# Shaping a minibinder against a sucrose-phosphatase C-terminal domain protein

An arginine projects from a strand of the target, close to a cluster of phenylalanines, placing a hydrogen-bond donor beside an oily surface. The target is a sucrose-phosphatase C-terminal domain-containing protein from Sulfidibacter corallicola, and the sequence used may be one domain of it.

Target sequence: MEYQVRQEILDLHRFFQDWFNGVLPKNAASVQRLDRALNPQFRIVSPHGILTEKPRLMEGIEQAHGVHAGKGFRIWIDNVTCRQLSPDLMLATYEEWQESEGTKRGRVSSALFQKQVTAPNQVTWLHVHETWLPQSP

Starting minibinder, 89 residues: MRRRRRDDDFEEVIDLFEMLVEAVREGGDDDELRELLEKIARHFGDMSKKEWKEVWELMDEIKEDPDDDEKAKKLLQLLRRRFYTSIFA

Computed backbone of the complex, before any changes:
Amino acid sequence: MEYQVRQEILDLHRFFQDWFNGVLPKNAASVQRLDRALNPQFRIVSPHGILTEKPRLMEGIEQAHGVHAGKGFRIWIDNVTCRQLSPDLMLATYEEWQESEGTKRGRVSSALFQKQVTAPNQVTWLHVHETWLPQSP
Amino acid sequence: MRRRRRDDDFEEVIDLFEMLVEAVREGGDDDELRELLEKIARHFGDMSKKEWKEVWELMDEIKEDPDDDEKAKKLLQLLRRRFYTSIFA
């Protein structure tokens, strides 16, 4: 399970990088990568403390297409750790770093994954909670 | 003081964007616009000074031609796109 979770973290953030850069076609086929990854009950708490559920995320993904195009936008993942909670549940903690126009900012995320054979990498995202990493004094 | 539920906060932020656009079109004074922008800025910790300059430039364009729906739509879209992006990654 840990291999699949590590790969899913990398693959979904590559999807977001390509989507925000406008590299992927703005269509339903491209969006299916996100839809297939997210558990129907998926929830995310942003670094600003805003809770968002899957239906609202799927409605908003089109609006985010190409938002960072032409800005040297990059996402990378660092320091992934995994804890097996049960045979079918895994908690991961990782850093997500973004760079745009030479400015860099990071978040630390806790993500809960559930086994799902039909999902990309055979795991679904069930919940994410994110916090900003310190930026400056 | 009672904390708000976080799903209610999402709609409140969307409403703030619409309130800002309307206030600019109605010729809101600088203090009113600054107050709305400060409320919005609490939800955009990852926007740069350059990106905020783009917001200010659109606001000035709307003030010059308040009946131009396209400029108002652009500002609203810019704010919404950045907000959704901050949620996803």

The arginine is target R107, which initially hydrogen-bonds to the backbone of binder S86 and A89, at the end of helix 4 and in the tail beyond it. Binder helix 1 lies against target I50, L51 and R56, while a central loop between binder helices 2 and 3 meets target R105 and W132.

All structures and effects on binding described here are computed, with none measured. Each variant changes the binder and is compared with the working design, the best one so far.

## Helix 4, the tail and their flanks

The first variant, Q77P, replaces a helix 4 glutamine that has no lasting contact with the target. It underperforms in silico and cannot be placed reliably on the target. Proline lacks the amide hydrogen a helix needs, so it probably disturbs the segment carrying binder residues 81 to 86.

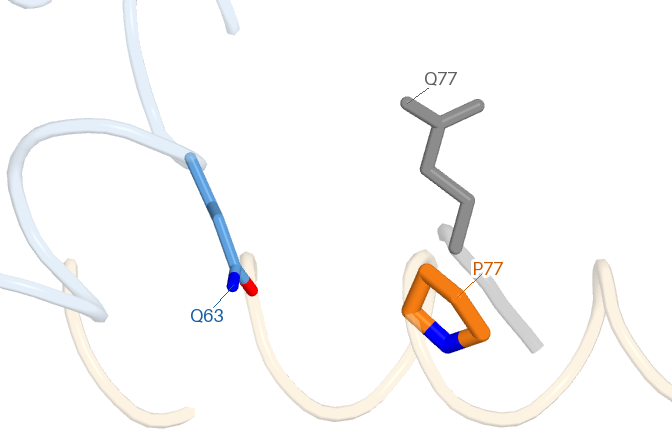
Q77P near target Q63, with the old side chain in gray, the new one in orange and the target residue in blue. These views use one predicted model apiece and draw its polar contacts as dashes; the text follows the consensus of the predictions, so the two can differ.

R6M + E11Y + K50N + A89Y alters several edges of the starting design. Binder R6 touches target G49 and L51, binder E11 and K50 form salt bridges with target R56 and E101, and binder A89 rests on target F16 and F20. The variant is expected to be a weaker binder, and its position is uncertain. Lost charge pairs or crowding by the terminal tyrosine could each be responsible.

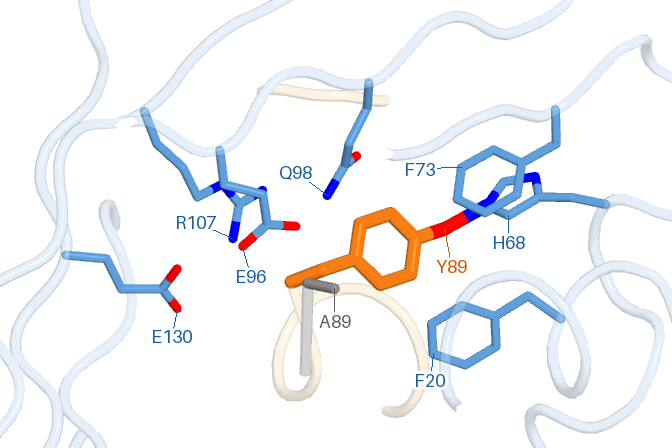
A89Y among target residues including F20, Q98 and R107.

In F10M + G45A + S86K + F88Y, the outgoing F10 lies on target I50 and R56, and the outgoing F88 on target F16, L57, G60 and I61. The backbones of binder G45 and S86 bond to target R105 and R107. This combination comes out behind in the prediction, with no dependable docking. A hydroxyl among oily residues or a lysine near an arginine may be costly, but neither is tested alone.

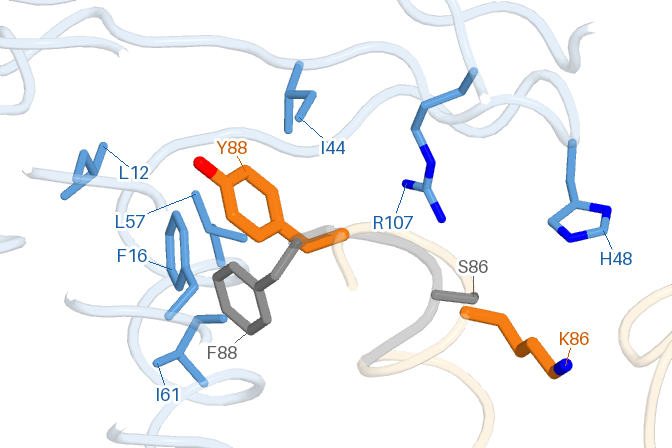
F88Y and S86K with target F16, L57, I61 and R107.

D7I + Y84T + I87K replaces an aspartate that grazes target L51, a tyrosine lying on target G60, and an isoleucine loosely adjoining target I44, T52 and their neighbors. The set is predicted to diminish binding, so the starting design stays. No clear arrangement emerges, though placing a lysine charge by a largely nonpolar patch is a plausible penalty.

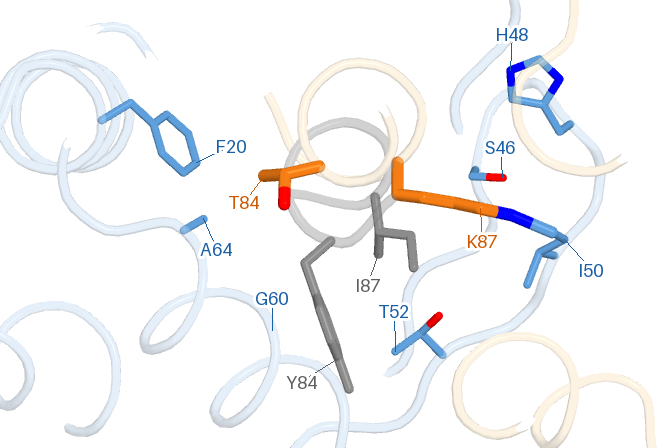
I87K and Y84T with target S46, T52, G60 and A64.

## The central loop and helix 3

Next comes D46V + K50G + R82Y. Binder D46 leans on target W132, binder K50 pairs with target E101, and binder R82, in helix 4, only brushes target V67 and H68. The variant comes out far ahead in the prediction and becomes the working design. Binder V46 now nestles among target F73, Q98, S100, T103 and K104, binder Y82 lies against target V67 and H68, and binder S48 gains target S100 and E101. Valine is easier to bury than aspartate, glycine may let the adjoining loop settle, and tyrosine offers a broad face, although their shares cannot be separated.

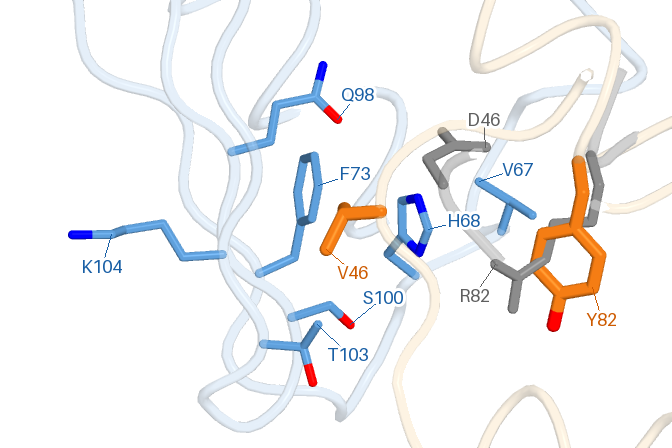
D46V and R82Y with target V67, H68, F73, Q98 and T103.

V46A + M47D + R81K acts on that valine, a loop methionine skimming target T103, and an arginine that bonds to the backbone of target Q63 and H65. It is expected to be a much weaker binder, and no trustworthy complex results. Alanine probably fills less of the valine's niche, aspartate adds charge beside it, and lysine cannot reproduce arginine's forked hydrogen bonding.

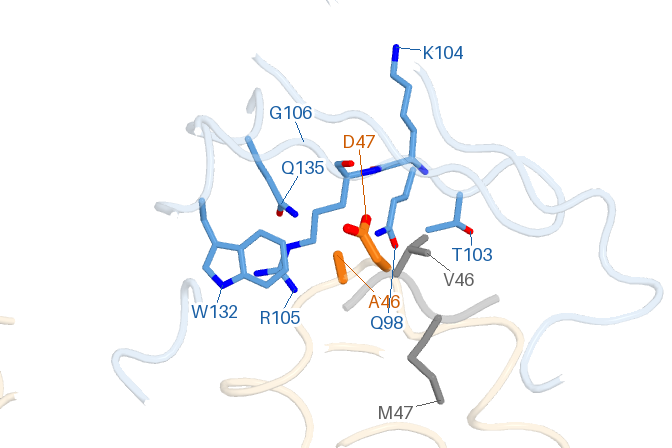
V46A and M47D laid onto the earlier design's pose, with target Q98, T103, K104 and R105.

E51Q neutralizes a helix 3 glutamate that bonds to target H68 and S100 and touches target K71. Predicted binding is essentially unchanged, and the glutamate stays. The glutamine keeps the bond to target H68 and adds one to the backbone of target V67, suggesting that a negative charge is dispensable here.

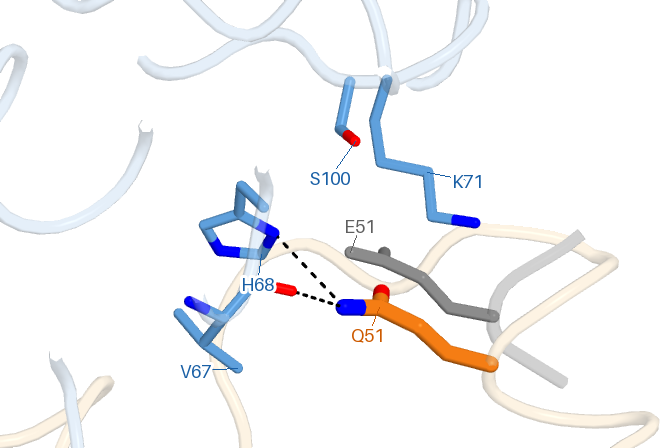
E51Q with target V67, H68, K71 and S100.

In F44Q + K49M + S86F, binder F44 and S86 bond through their backbones to target R105 and R107, while binder K49 has no regular partner. The variant underperforms in silico. Binder F86 keeps its backbone bond and spreads over target S46, P47, H48 and W132, but binder Q44 loses touch with the target. Removing the loop phenylalanine may unsettle the loop, or the new ring may fit awkwardly despite its added contacts.

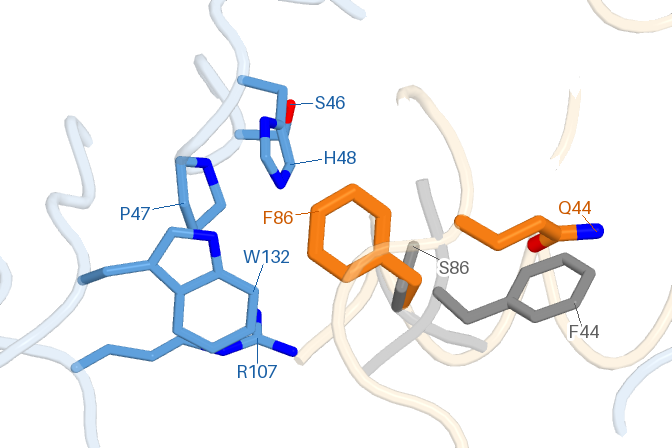
S86F and F44Q with target S46, P47, H48, R107 and W132.

M47A + S48G + I87L changes the methionine near target T103, a serine that touches target S100 and bonds to target E101, and an isoleucine resting on target T52. It comes out behind in the prediction. Binder A47 makes no lasting contact, and binder G48 and L87 make only glancing ones. Losing the serine's hydrogen bond is one reasonable explanation.

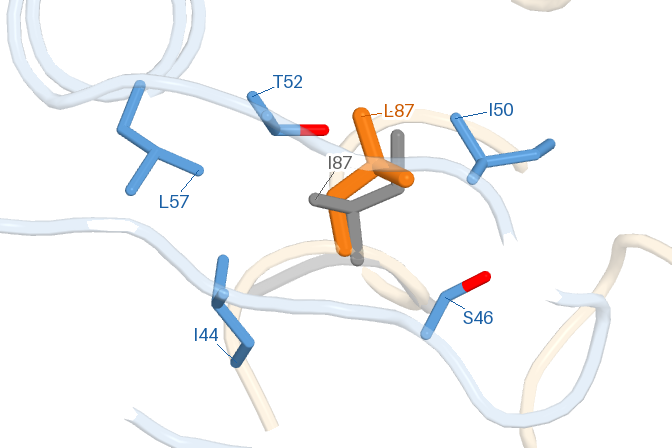
I87L with target I44, S46, I50, T52 and L57.

## The rim at target H48 and R56

R42E reverses the charge of a helix 2 residue whose backbone bonds to target H48. The prediction hardly moves, and the arginine is retained. Glutamate makes the same bond, as one would expect of a main-chain interaction.

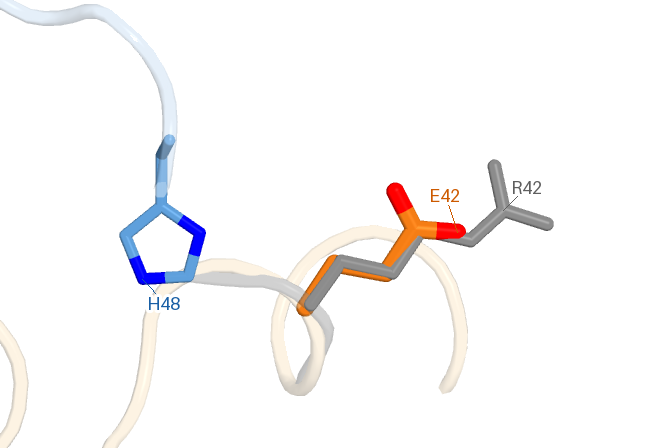
R42E beside target H48.

Y84F removes the hydroxyl from a helix 4 ring lying on target G60 and Q63. It draws level in silico and is not adopted. The phenylalanine still covers target G60 and trades target Q63 for R56, so the hydroxyl appears to contribute little.

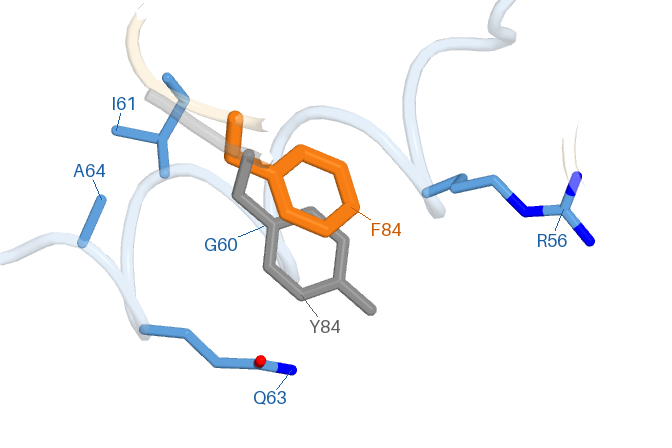
Y84F with target R56, G60 and Q63.

## The tail and the pocket beside target R107

E11D + S86I + A89L involves the salt bridge from binder E11 to target R56, the backbone bonds from binder S86 and A89 to target R107, and the alanine's contact with target F20. Together the changes are predicted to diminish binding. The aspartate preserves the salt bridge, while binder I86 meets target P47 and W132 and binder L89 meets target F16. Neither bonds to target R107, which suggests that the added bulk displaces the tail's backbone.

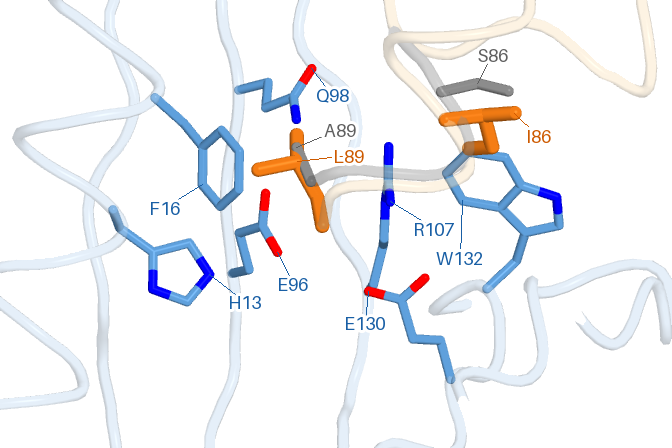
A89L and S86I with target F16, R107 and W132.

S86G strips the side chain from the serine whose backbone bonds to target R107. It outperforms the working design in silico and takes its place. The bond survives, the backbone of binder R42 gains bonds to target R105 and W132, and binder H43 meets target H48, although the salt bridge to target R56 disappears. Glycine may allow helix 2 a closer approach, or let the end of helix 4 turn more comfortably.

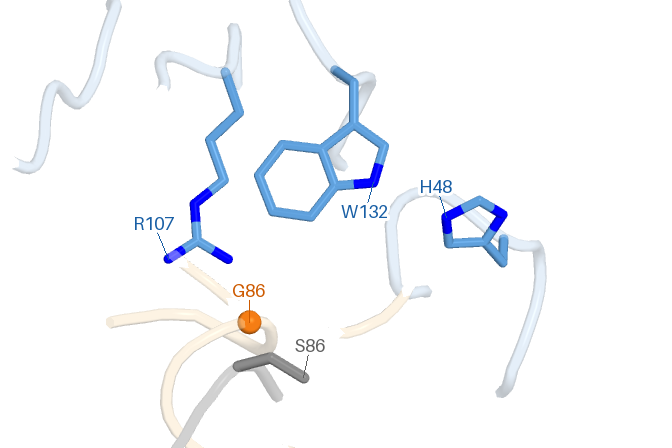
S86G with target H48, R107 and W132.

F88L shrinks a tail residue that, in this working design, sits deep among target L12, F16, L38, F42, I44, L57, W125 and V128. The variant is expected to bind about equally well, and phenylalanine stays. Leucine touches target L57 and I61, while binder helix 1 regains contacts with target I50 and R56. These might compensate, but the contacts do not really explain why leaving the pocket costs so little.

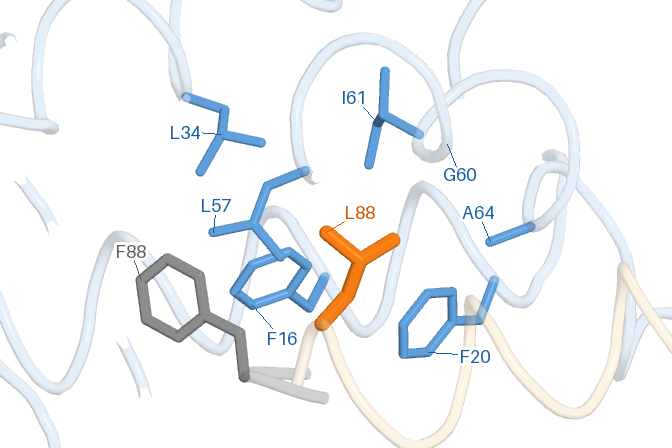
F88L, with the old binder laid onto the new pose, near target F16, L57 and I61.

F10Y + M47V + T85A + I87L replaces residues touching target R56, T103 (faintly), F20 with H68, and I44, respectively. The variant is predicted to boost binding, and all four changes enter the working design. Binder Y10 adds target I50, binder V47 remains peripheral, binder A85 keeps target F20, and binder L87 spans target I44, S46, T52 and L57. A smaller residue at 85 may help the leucine seat itself. I87L also appeared in a variant that fell behind, so its value may depend on its neighbors.

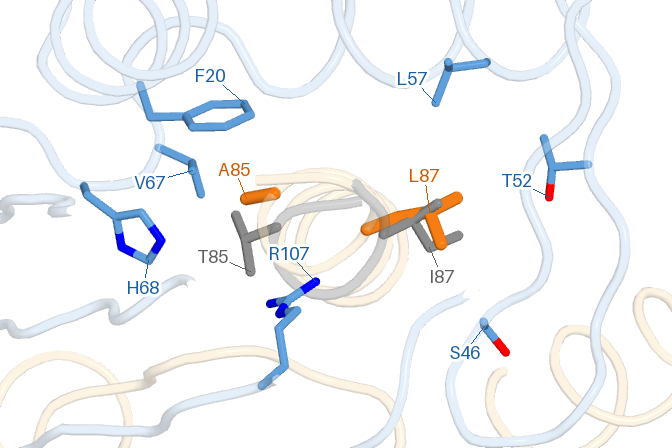
I87L and T85A with target F20, S46, T52 and L57.

A41Q + A85P + A89V changes three alanines. Binder A41 bonds through its backbone to target R105, while binder A85 and A89 touch target F20 and bond to target Q98. The variant comes out far behind in the prediction, without a credible placement. Proline may distort helix 4, and the larger side chains may obstruct close backbone approaches.

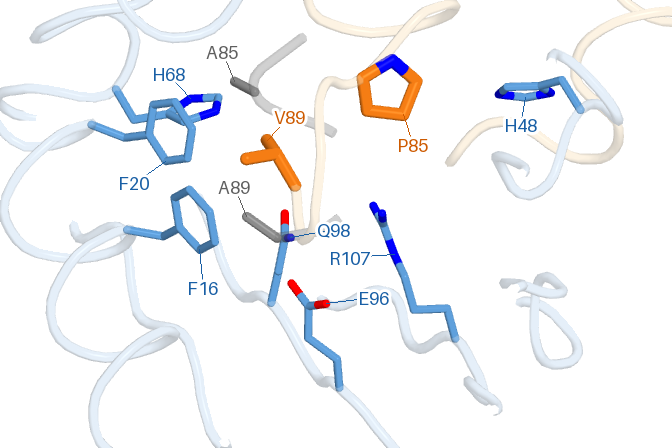
A89V and A85P with target F16, F20, Q98 and R107.

## Helices 2 to 4 around the central loop

In H43Y + E51M + M59I, binder H43 lies on target H48, binder E51 engages target H68 and K71, and binder M59 has no consistent target contact. The prediction is a near tie, leaving the working design as it is. The tyrosine extends to target I50, while the new methionine loses the bond to target H68, so gains and losses may cancel.

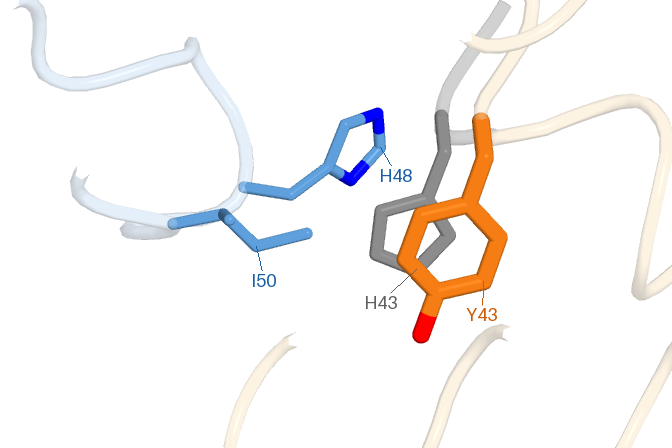
H43Y with target H48 and I50.

G86A adds a methyl group to the glycine bonded to target R107. The variant is expected to be a far weaker binder. That bond persists, but binder A41 and R42 lose their backbone bonds to target R105, and binder V13 leaves target I50. Glycine's compactness or backbone freedom probably helps the neighboring helices settle. Size alone does not explain so large a drop, since bulkier residues brought milder setbacks in earlier, different combinations.

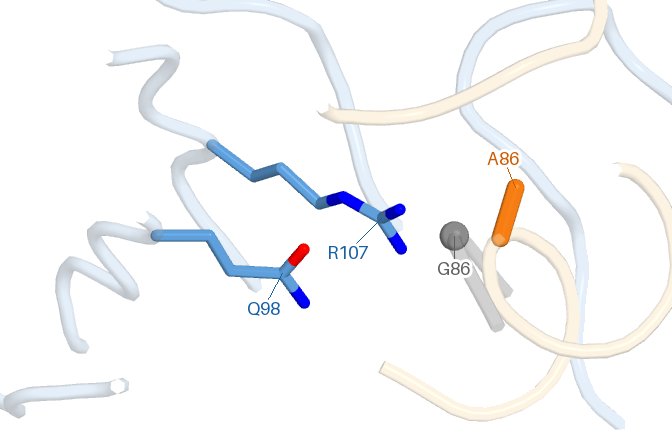
G86A with target Q98 and R107.

## The interface as a whole

The best design overall carries F10Y + D46V + M47V + K50G + R82Y + T85A + S86G + I87L. It far outperforms the start in silico, and its interface is modelled with confidence.

Final sequence: MRRRRRDDDYEEVIDLFEMLVEAVREGGDDDELRELLEKIARHFGVVSKGEWKEVWELMDEIKEDPDDDEKAKKLLQLLRRYFYAGLFA

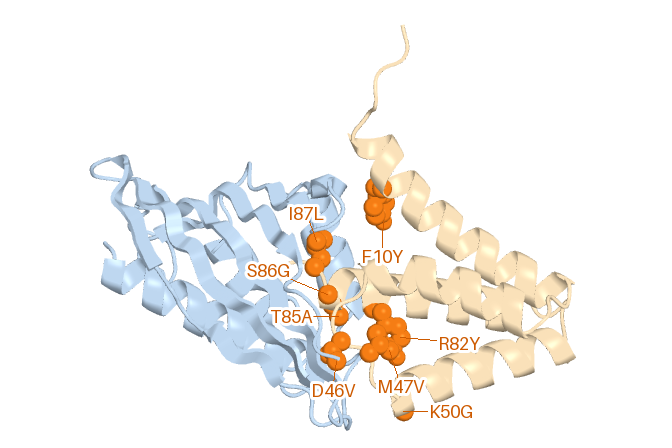
The whole final complex, with the target in pale blue, the binder in pale orange and side chains that differ from the start as orange spheres.

The predictions favor a binder whose helix 4 and tail bring backbone groups up to target Q98 and R107. Small residues suit this role: glycine at binder position 86, which single changes support directly, and alanines at 85 and 89. Beside them, binder L87 and F88 supply hydrophobic packing, with leucine tolerated at 88. Earlier in that helix, the favored arrangement has arginine at 81 to bond to target backbone, tyrosine at 82 against target V67 and H68, and an aromatic ring at 84 over target G60.

In the central loop, the predictions favor valine at binder position 46 against target F73 and serine at 48 beside target E101, though both preferences come from grouped changes. Charge matters little at binder positions 42 and 51. The features to avoid, on this computed evidence, are proline in helix 4, any side chain at 86 and, less certainly, bulk at 89, charge at 87 and trimming of the loop's contacting side chains.